# Binding a DUF433 protein: side chains on a mixed surface

How can a small protein cover greasy side chains while accommodating the charges beside them? That is the problem posed by this bacterial DUF433 domain-containing protein, whose helices expose nonpolar groups near loops bearing arginines and a glutamate. All structures and binding changes here are computational predictions, not observations.

Target: MTTTYQNGTTTQNGAAEQPGELVRELYGGEIYEYYPLGKYIVRAPGVCGGRPTFKYTRLEPSVILAQLSFGRTVAEVVAAYQPSRVTVEGVYEAVKLANQAFMALHRTALPQPEEPELALP

Starting 65-residue minibinder: RKKFRKAFLKFFEEYGKKVKRSGNPKLVEEFEEFAEFFEDYIDRSDDPDDVWENFAPWLKLLLKQ

Predicted structure:
């Protein structure tokens, strides 16, 4: 019983990244709604203001990425967040998504420096 | 105002003193970033459980040092 629900997708003028298709599933006897960002990371309406979270959690990858940026290893961070559903694979997906966002933010080319030209009096 | 926020701010003050006295510049830098990130997060969050779930493990790592 897999039904793809396409309703609610909005295409706007402009090239902004779209949130994709809203998924609804039954989890623990309740409806869990989310927009997937990947296999492990989602944006769930009503959870953490709609910011990215690990699926089925209220844990934000941004907090984990900050810890990695100070030299914490993936293994020690994942262990510190147990028994929550933060996994090594989920953290690697967070890194992948952060890199994609970083590249997208810097897509605009720099102005080319003018080549110096000899001034001929 | 929630007791939760006040307890964290008091903890930050006390831990910050220990970090600075340690003379460990990497630990000082991480603590300063943690404090900035935490303050921004609290301003955006209405749920104290979200704060604990996201930051308690990071605090635990910081306290091991």
């Amino acid at each position: 019983m897999t039904t793809t629900y396409q309703n609610g997708t909005t295409t706007q003028n402009g090239a902004a990244e779209q949130p994709g298709e809203l998924v609804r599933e039954l989890y623990g006897g309740e409806i869990y709604e989310y927009y997937p960002l990947g296999k492990y990371i989602v944006r769930a309406p009503g959870v953490c203001g709609g910011r990215p979270t690990f699926k089925y959690t209220r844990l934000e990858p941004s907090v984990i990425l900050a810890q990695l940026s100070f030299g914490r290893t993936v293994a020690e961070v994942v262990a510190a967040y147990q028994p929550s559903r933060v996994t090594v694979e989920g953290v690697y997906e967070a890194v992948k998504l952060a890199n994609q966002a970083f590249m997208a933010l810097h897509r605009t080319a720099l102005p080319q420096p003018e080549e110096p030209e000899l001034a001929l009096p | 105002r929630k007791k939760f926020r006040k307890a964290f701010l008091k903890f930050f003050e006390e831990y910050g003193k220990k970090v600075k006295r340690s003379g460990n510049p990497k630990l000082v830098e991480e603590f300063e970033e943690f404090a900035e990130f935490f303050e921004d997060y609290i301003d955006r969050s209405d749920d104290p459980d979200d704060v604990w779930e996201n930051f308690a493990p990071w605090l635990k790592l910081l306290l091991k040092q």

Each trial mutates the running best, initially this binder. Residues belong to the binder unless marked as the target's.

## Trial 1

Problem: Does Asp47Lys + Val51Ile + Ala56Lys improve predicted binding over the running best?

Solution: No, it declines sharply. Loop residue Asp47 only grazes target Arg58, and the two helix 3 positions have no steady target contact. The variant cannot be placed reliably, leaving the cause unclear.

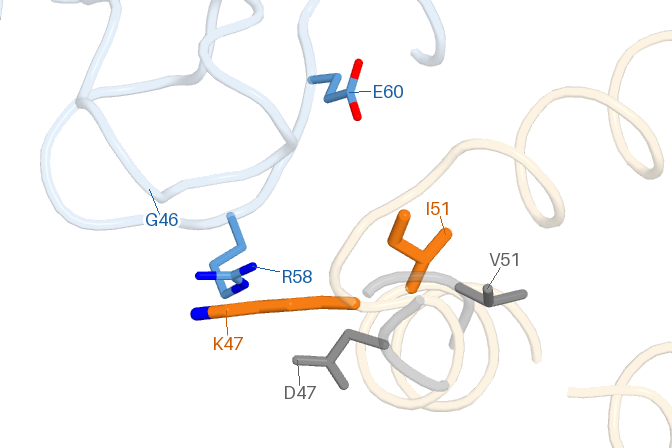
Asp47Lys and Val51Ile overlaid on the earlier pose near target Gly46, Arg58 and Glu60, with old side chains gray, new ones orange and target residues blue. In every panel, a dashed line is a polar contact in that particular model; the text goes by what most predictions agree on, which may be fewer bonds.

## Trial 2

Problem: Characterise the predicted binding outcome of Lys3Pro + Glu29Ala.

Solution: Improved binding, and both mutations are kept. Loop position 3 makes no steady target contact, and position 29 brushes target Phe70 before and after. Contacts do not explain the gain, though alanine may favor helix 2.

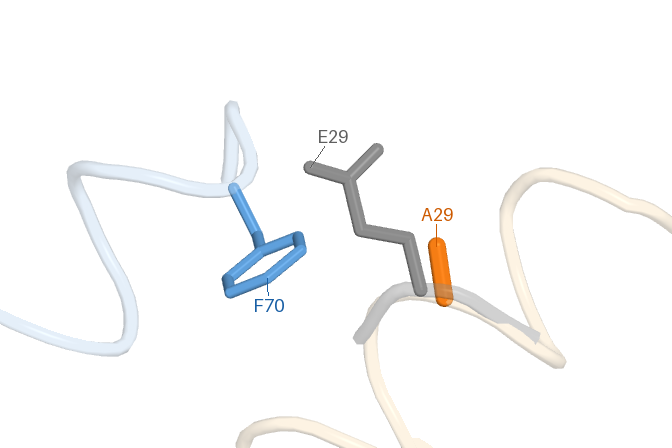
Glu29Ala beside target Phe70.

## Trial 3

Problem: How does Glu33Met + Trp58Ile affect the modelled bound state?

Solution: It is destabilised. Position 33 in helix 2 still rests on target Phe70, and position 58 in helix 3 on target Gln67. Isoleucine offers less surface than tryptophan, which may outweigh a new salt bridge from Asp47 to target Arg58.

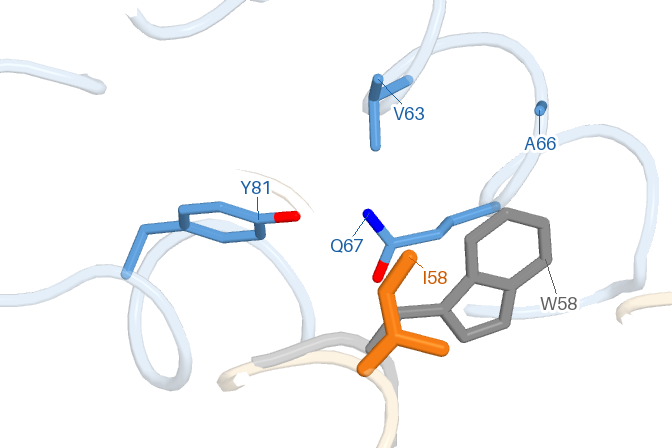
Trp58Ile with target Val63, Ala66, Gln67 and Tyr81.

## Trial 4

Problem: Is Trp58Ser + Leu61Tyr predicted to gain or lose affinity?

Solution: Likely to lose it. Ser58 and Tyr61 add hydrogen bonds to target Arg72 and Glu76, respectively, but the tryptophan ring and Leu61's packing against target Ala80 disappear. Exposed hydrogen bonds compete with water and may not repay lost nonpolar contact.

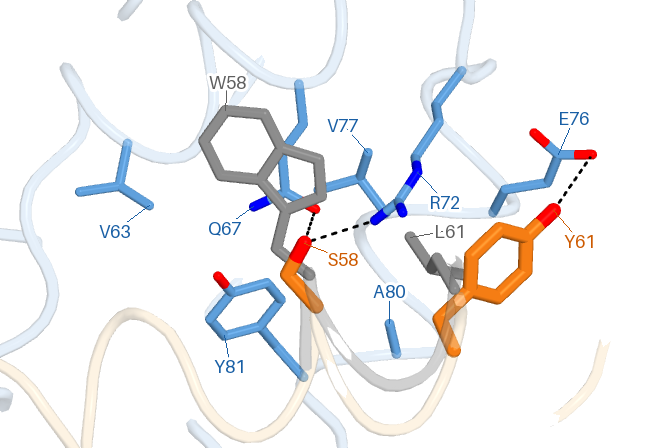
Leu61Tyr and Trp58Ser near target Gln67, Arg72, Glu76 and Ala80.

## Trial 5

Problem: Does Ala29Lys + Phe37Tyr improve predicted binding over the running best?

Solution: No, it is on a par, and neither mutation is kept. Lys29 loses a faint contact with target Phe70. In helix 2, Phe37 covers target Ser62, Val63 and Ala66, whereas tyrosine retains only Ala66. A ring there may suffice.

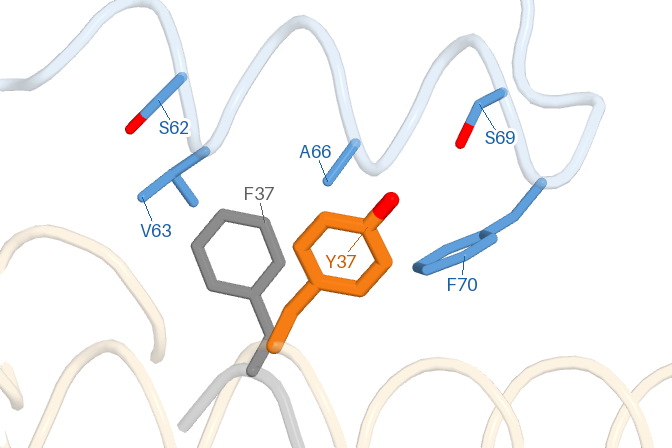
Phe37Tyr facing target Ser62, Val63 and Ala66.

## Trial 6

Problem: Characterise the predicted binding outcome of Ala29Val + Asp47Asn.

Solution: Impaired binding. Val29 no longer brushes target Phe70, while Asn47 still grazes target Arg58. Asp50's packing shifts from that arginine to target Cys48. This shift, or valine's poor fit to helices, could contribute.

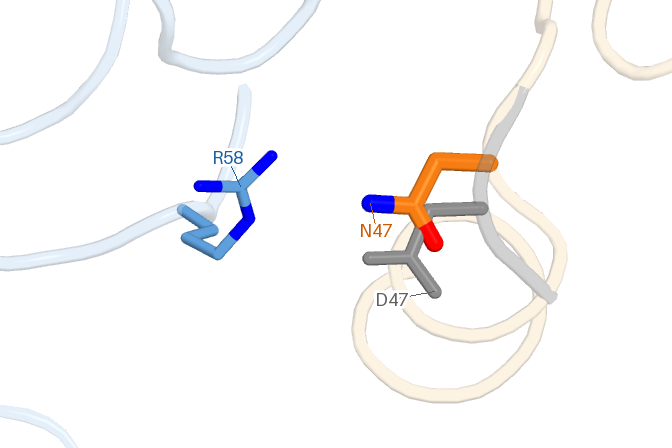
Asp47Asn beside target Arg58.

## Trial 7

Problem: How does Asp47Ala + Pro57Glu affect the modelled bound state?

Solution: It is greatly destabilised, with no trustworthy pose. Pro57, in helix 3, normally nestles against target Ala80 and Tyr81. A carboxylate plausibly suits that patch poorly, although losing Asp47's light contact with target Arg58 is not tested separately.

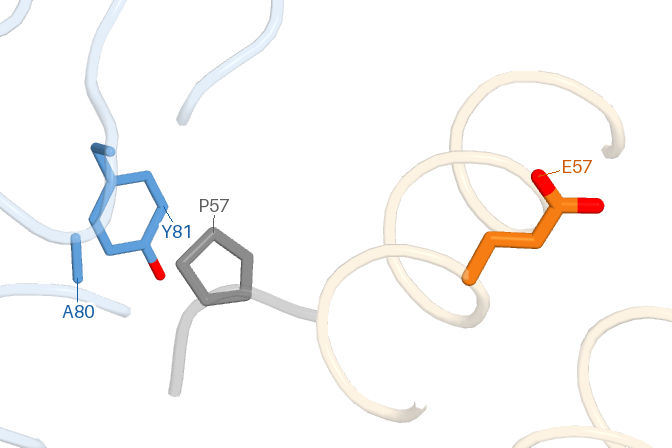
Pro57Glu overlaid on the earlier pose near target Ala80 and Tyr81.

## Trial 8

Problem: Is Tyr41Phe + Asp47Pro predicted to gain or lose affinity?

Solution: Likely to lose a great deal. Phenylalanine lacks the hydroxyl that bonds helix 2's Tyr41 to target Glu60, and proline constrains the loop beside target Arg58. With no dependable pose, this trial cannot separate their effects.

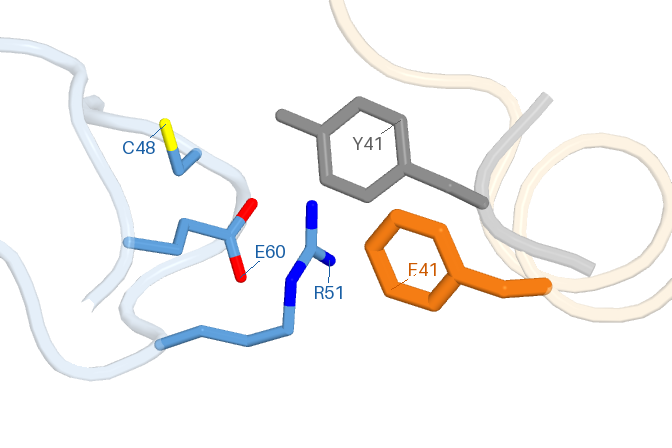
Tyr41Phe overlaid on the earlier pose near target Cys48, Arg51 and Glu60.

## Trial 9

Problem: Does Glu30Leu + Pro57Asn improve predicted binding over the running best?

Solution: No, it falls steeply, and the pose is uncertain. Glu30, in helix 2, lies against target Phe70 and forms a salt bridge with target Arg72, which leucine cannot do. Asparagine also replaces proline's compact ring with a polar amide. Either change could matter.

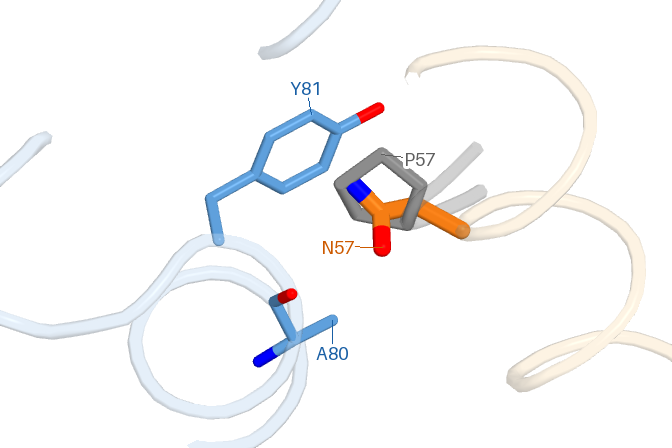
Pro57Asn near target Ala80 and Tyr81.

## Trial 10

Problem: Characterise the predicted binding outcome of Glu33Phe + Trp58Thr.

Solution: Severely impaired binding. Phe33 keeps contact with target Phe70, Thr58 trades packing on target Gln67 for a hydrogen bond, and Asp50 stops packing against target Arg58. Every smaller residue tried at 58 accompanies a loss, suggesting bulk matters, though none is tested alone.

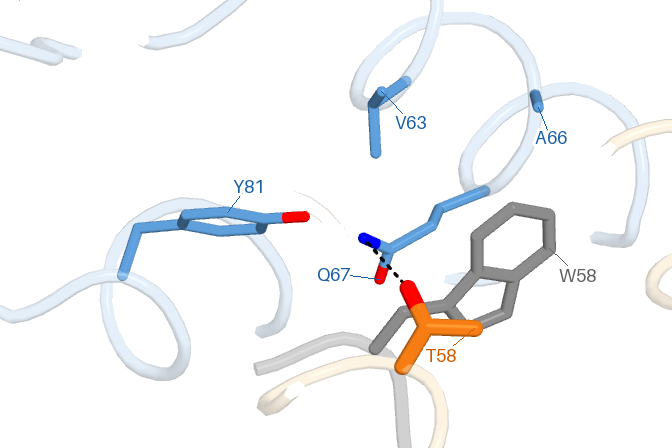
Trp58Thr with target Val63, Ala66, Gln67 and Tyr81.

## Trial 11

Problem: How does Tyr41Trp + Pro57Leu affect the modelled bound state?

Solution: It is strongly destabilised. Trp41 leaves target Glu60 for Val63, and Leu57 exchanges target Ala80 for Leu59. Contacts appear at target Arg51 and Arg58, but Asn54 loses its backbone hydrogen bond to target Tyr81, and Phe55 its packing on target Val63. The larger side chains may displace helix 3.

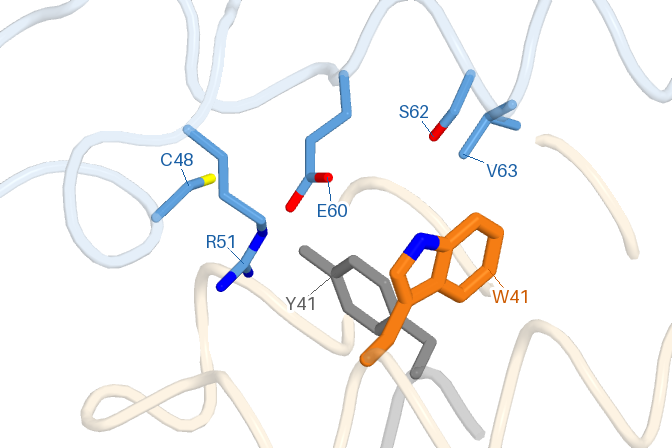
Tyr41Trp near target Arg51, Glu60 and Val63.

## Trial 12

Problem: Is Tyr41Ala + Arg44Asn predicted to gain or lose affinity?

Solution: Likely to lose it. Ala41 no longer reaches target Glu60. Nearby in helix 2, Asn44 replaces a like-charge contact with target Arg51 by a backbone hydrogen bond. That relief and several new polar contacts apparently cannot offset the lost packing.

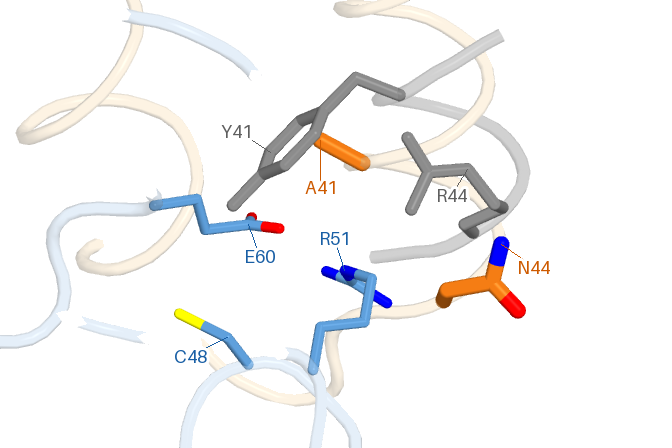
Arg44Asn and Tyr41Ala near target Cys48, Arg51 and Glu60.

## Trial 13

Problem: Does Glu53Lys + Asn54Ile improve predicted binding over the running best?

Solution: No, it declines. In helix 3, Lys53 loses contact with target Leu59. Ile54 preserves packing on target Leu59 and Val63, but cannot reproduce asparagine's hydrogen bonds to the backbone of target Arg58 and Glu60. Leaving those groups unpartnered is a plausible cost.

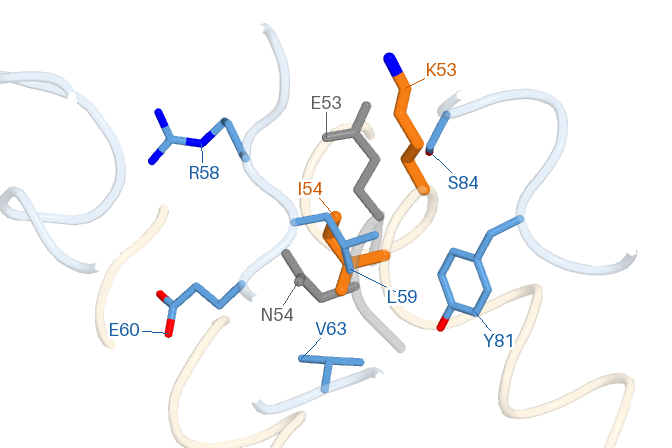
Asn54Ile and Glu53Lys near target Arg58, Leu59, Glu60 and Val63.

## Trial 14

Problem: Characterise the predicted binding outcome of Asp50Leu + Glu53Asp.

Solution: Impaired binding. Leu50, in helix 3, touches target Cys48 and Arg58 but forfeits the salt bridge to the latter, although Asp47 gains one. The shorter Asp53 only skims target Leu59. The arginine may prefer its acidic partner at 50.

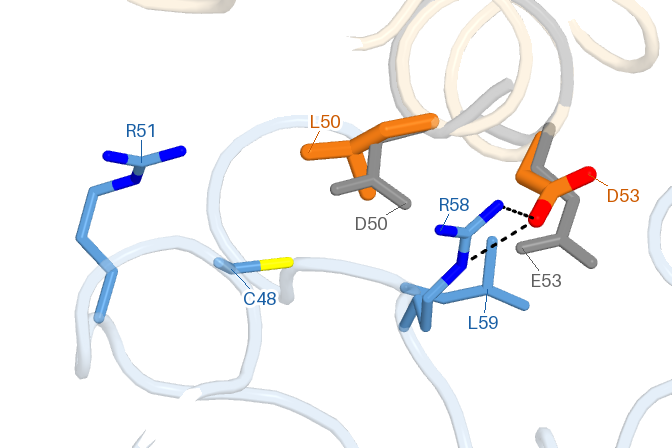
Asp50Leu and Glu53Asp near target Cys48, Arg58 and Leu59.

## Trial 15

Problem: How does Tyr15Glu + Tyr41Phe + Asp47Arg affect the modelled bound state?

Solution: It is stabilised, and all three mutations are kept. Position 15, in helix 1, makes no steady target contact. Phe41 gives up the hydrogen bond but packs against target Glu60 and Val63. Arg47 lies against target Arg58 despite their like charges; arginines can stack. No mutation earns sole credit, but the hydroxyl is dispensable here, casting suspicion on trial 8's proline.

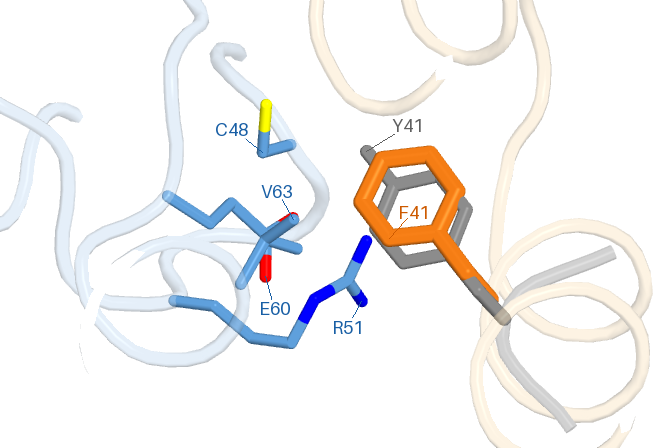
Tyr41Phe near target Arg51, Glu60 and Val63.

## Trial 16

Problem: Is Phe38Ala + Leu62Ile predicted to gain or lose affinity?

Solution: Likely to gain it, and both mutations are kept. Position 38, in helix 2, has no steady target contact, and position 62, in helix 3, still grazes target Arg72. Leu61 gains a backbone hydrogen bond to that arginine, perhaps because the helices settle differently.

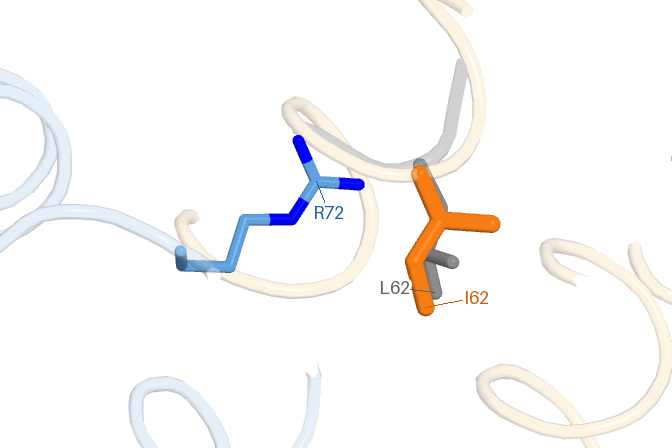
Leu62Ile beside target Arg72.

## Trial 17

Problem: Does Ala29Ser + Glu53Ser improve predicted binding over the running best?

Solution: No, it is about level, so the running best stays. Ser29 still brushes target Phe70. Glu53 by now only skims target Arg58, Leu59 and Tyr81, and serine keeps the last two. Such marginal contacts seem to contribute little.

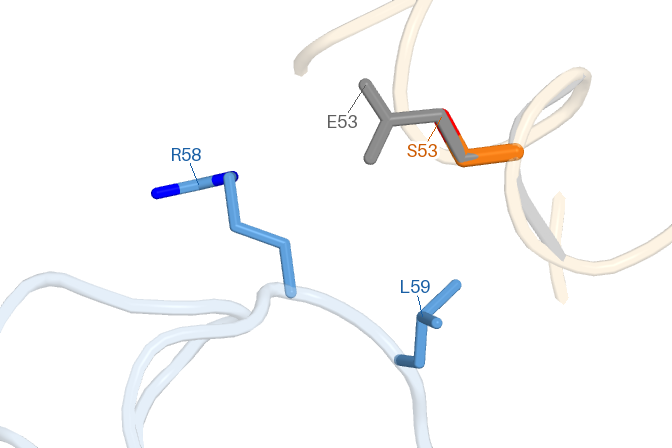
Glu53Ser near target Arg58 and Leu59.

## Trial 18

Problem: Characterise the predicted binding outcome of Phe41Ile + Arg44Gln + Asp50Leu.

Solution: Greatly impaired binding. Ile41 loses target Val63 and only grazes Glu60. Gln44 and Leu50 give up salt bridges to target Glu60 and Arg58, respectively. Removing a ring and two charge pairs together probably loosens the hold on this target loop.

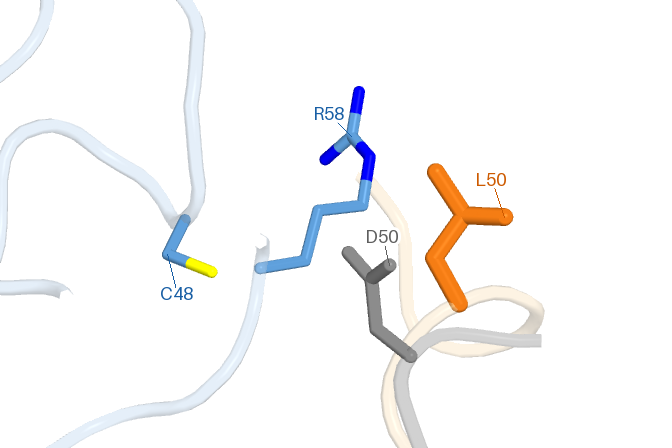
Asp50Leu near target Cys48 and Arg58.

## The overall best design

The trial 16 design is predicted to bind far better than the start, with a confidently modelled interface. It carries Lys3Pro + Tyr15Glu + Glu29Ala + Phe38Ala + Tyr41Phe + Asp47Arg + Leu62Ile.

Final sequence: RKPFRKAFLKFFEEEGKKVKRSGNPKLVAEFEEFAEFAEDFIDRSDRPDDVWENFAPWLKLILKQ

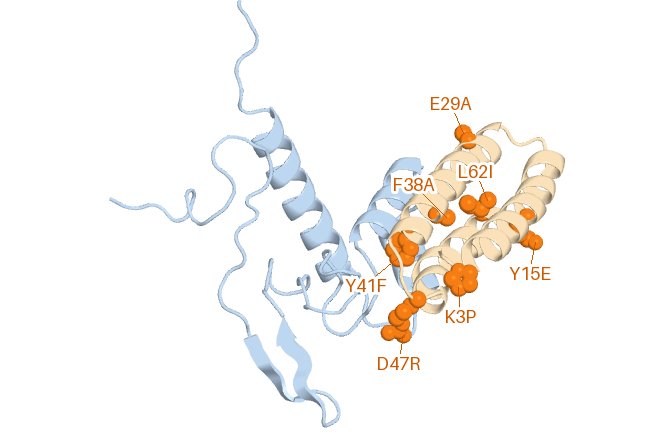
The final complex, with the target pale blue, the binder pale orange and side chains differing from the start as orange spheres.

## What this target wants

The predictions favor nonpolar cover on the target's helices: an aromatic at 37 over target Ala66, Phe41 and Phe55 against target Val63, bulky Trp58 across target Val63, Ala66 and Gln67, compact Pro57 on target Ala80 and Tyr81, and Leu61 on target Val77 and Ala80.

Around these, they favor specific polar partners: Glu30 for target Arg72, Arg44 for target Glu60, Asp50 for target Arg58, and Asn54's amide for the target's loop backbone. Glu33 rests on target Phe70, and Arg47 is accommodated beside target Arg58.

Although mutations were only tested in combination, the predictions argue against shrinking Trp58, replacing Pro57, putting alanine, isoleucine or tryptophan at 41, or making those polar partners greasy.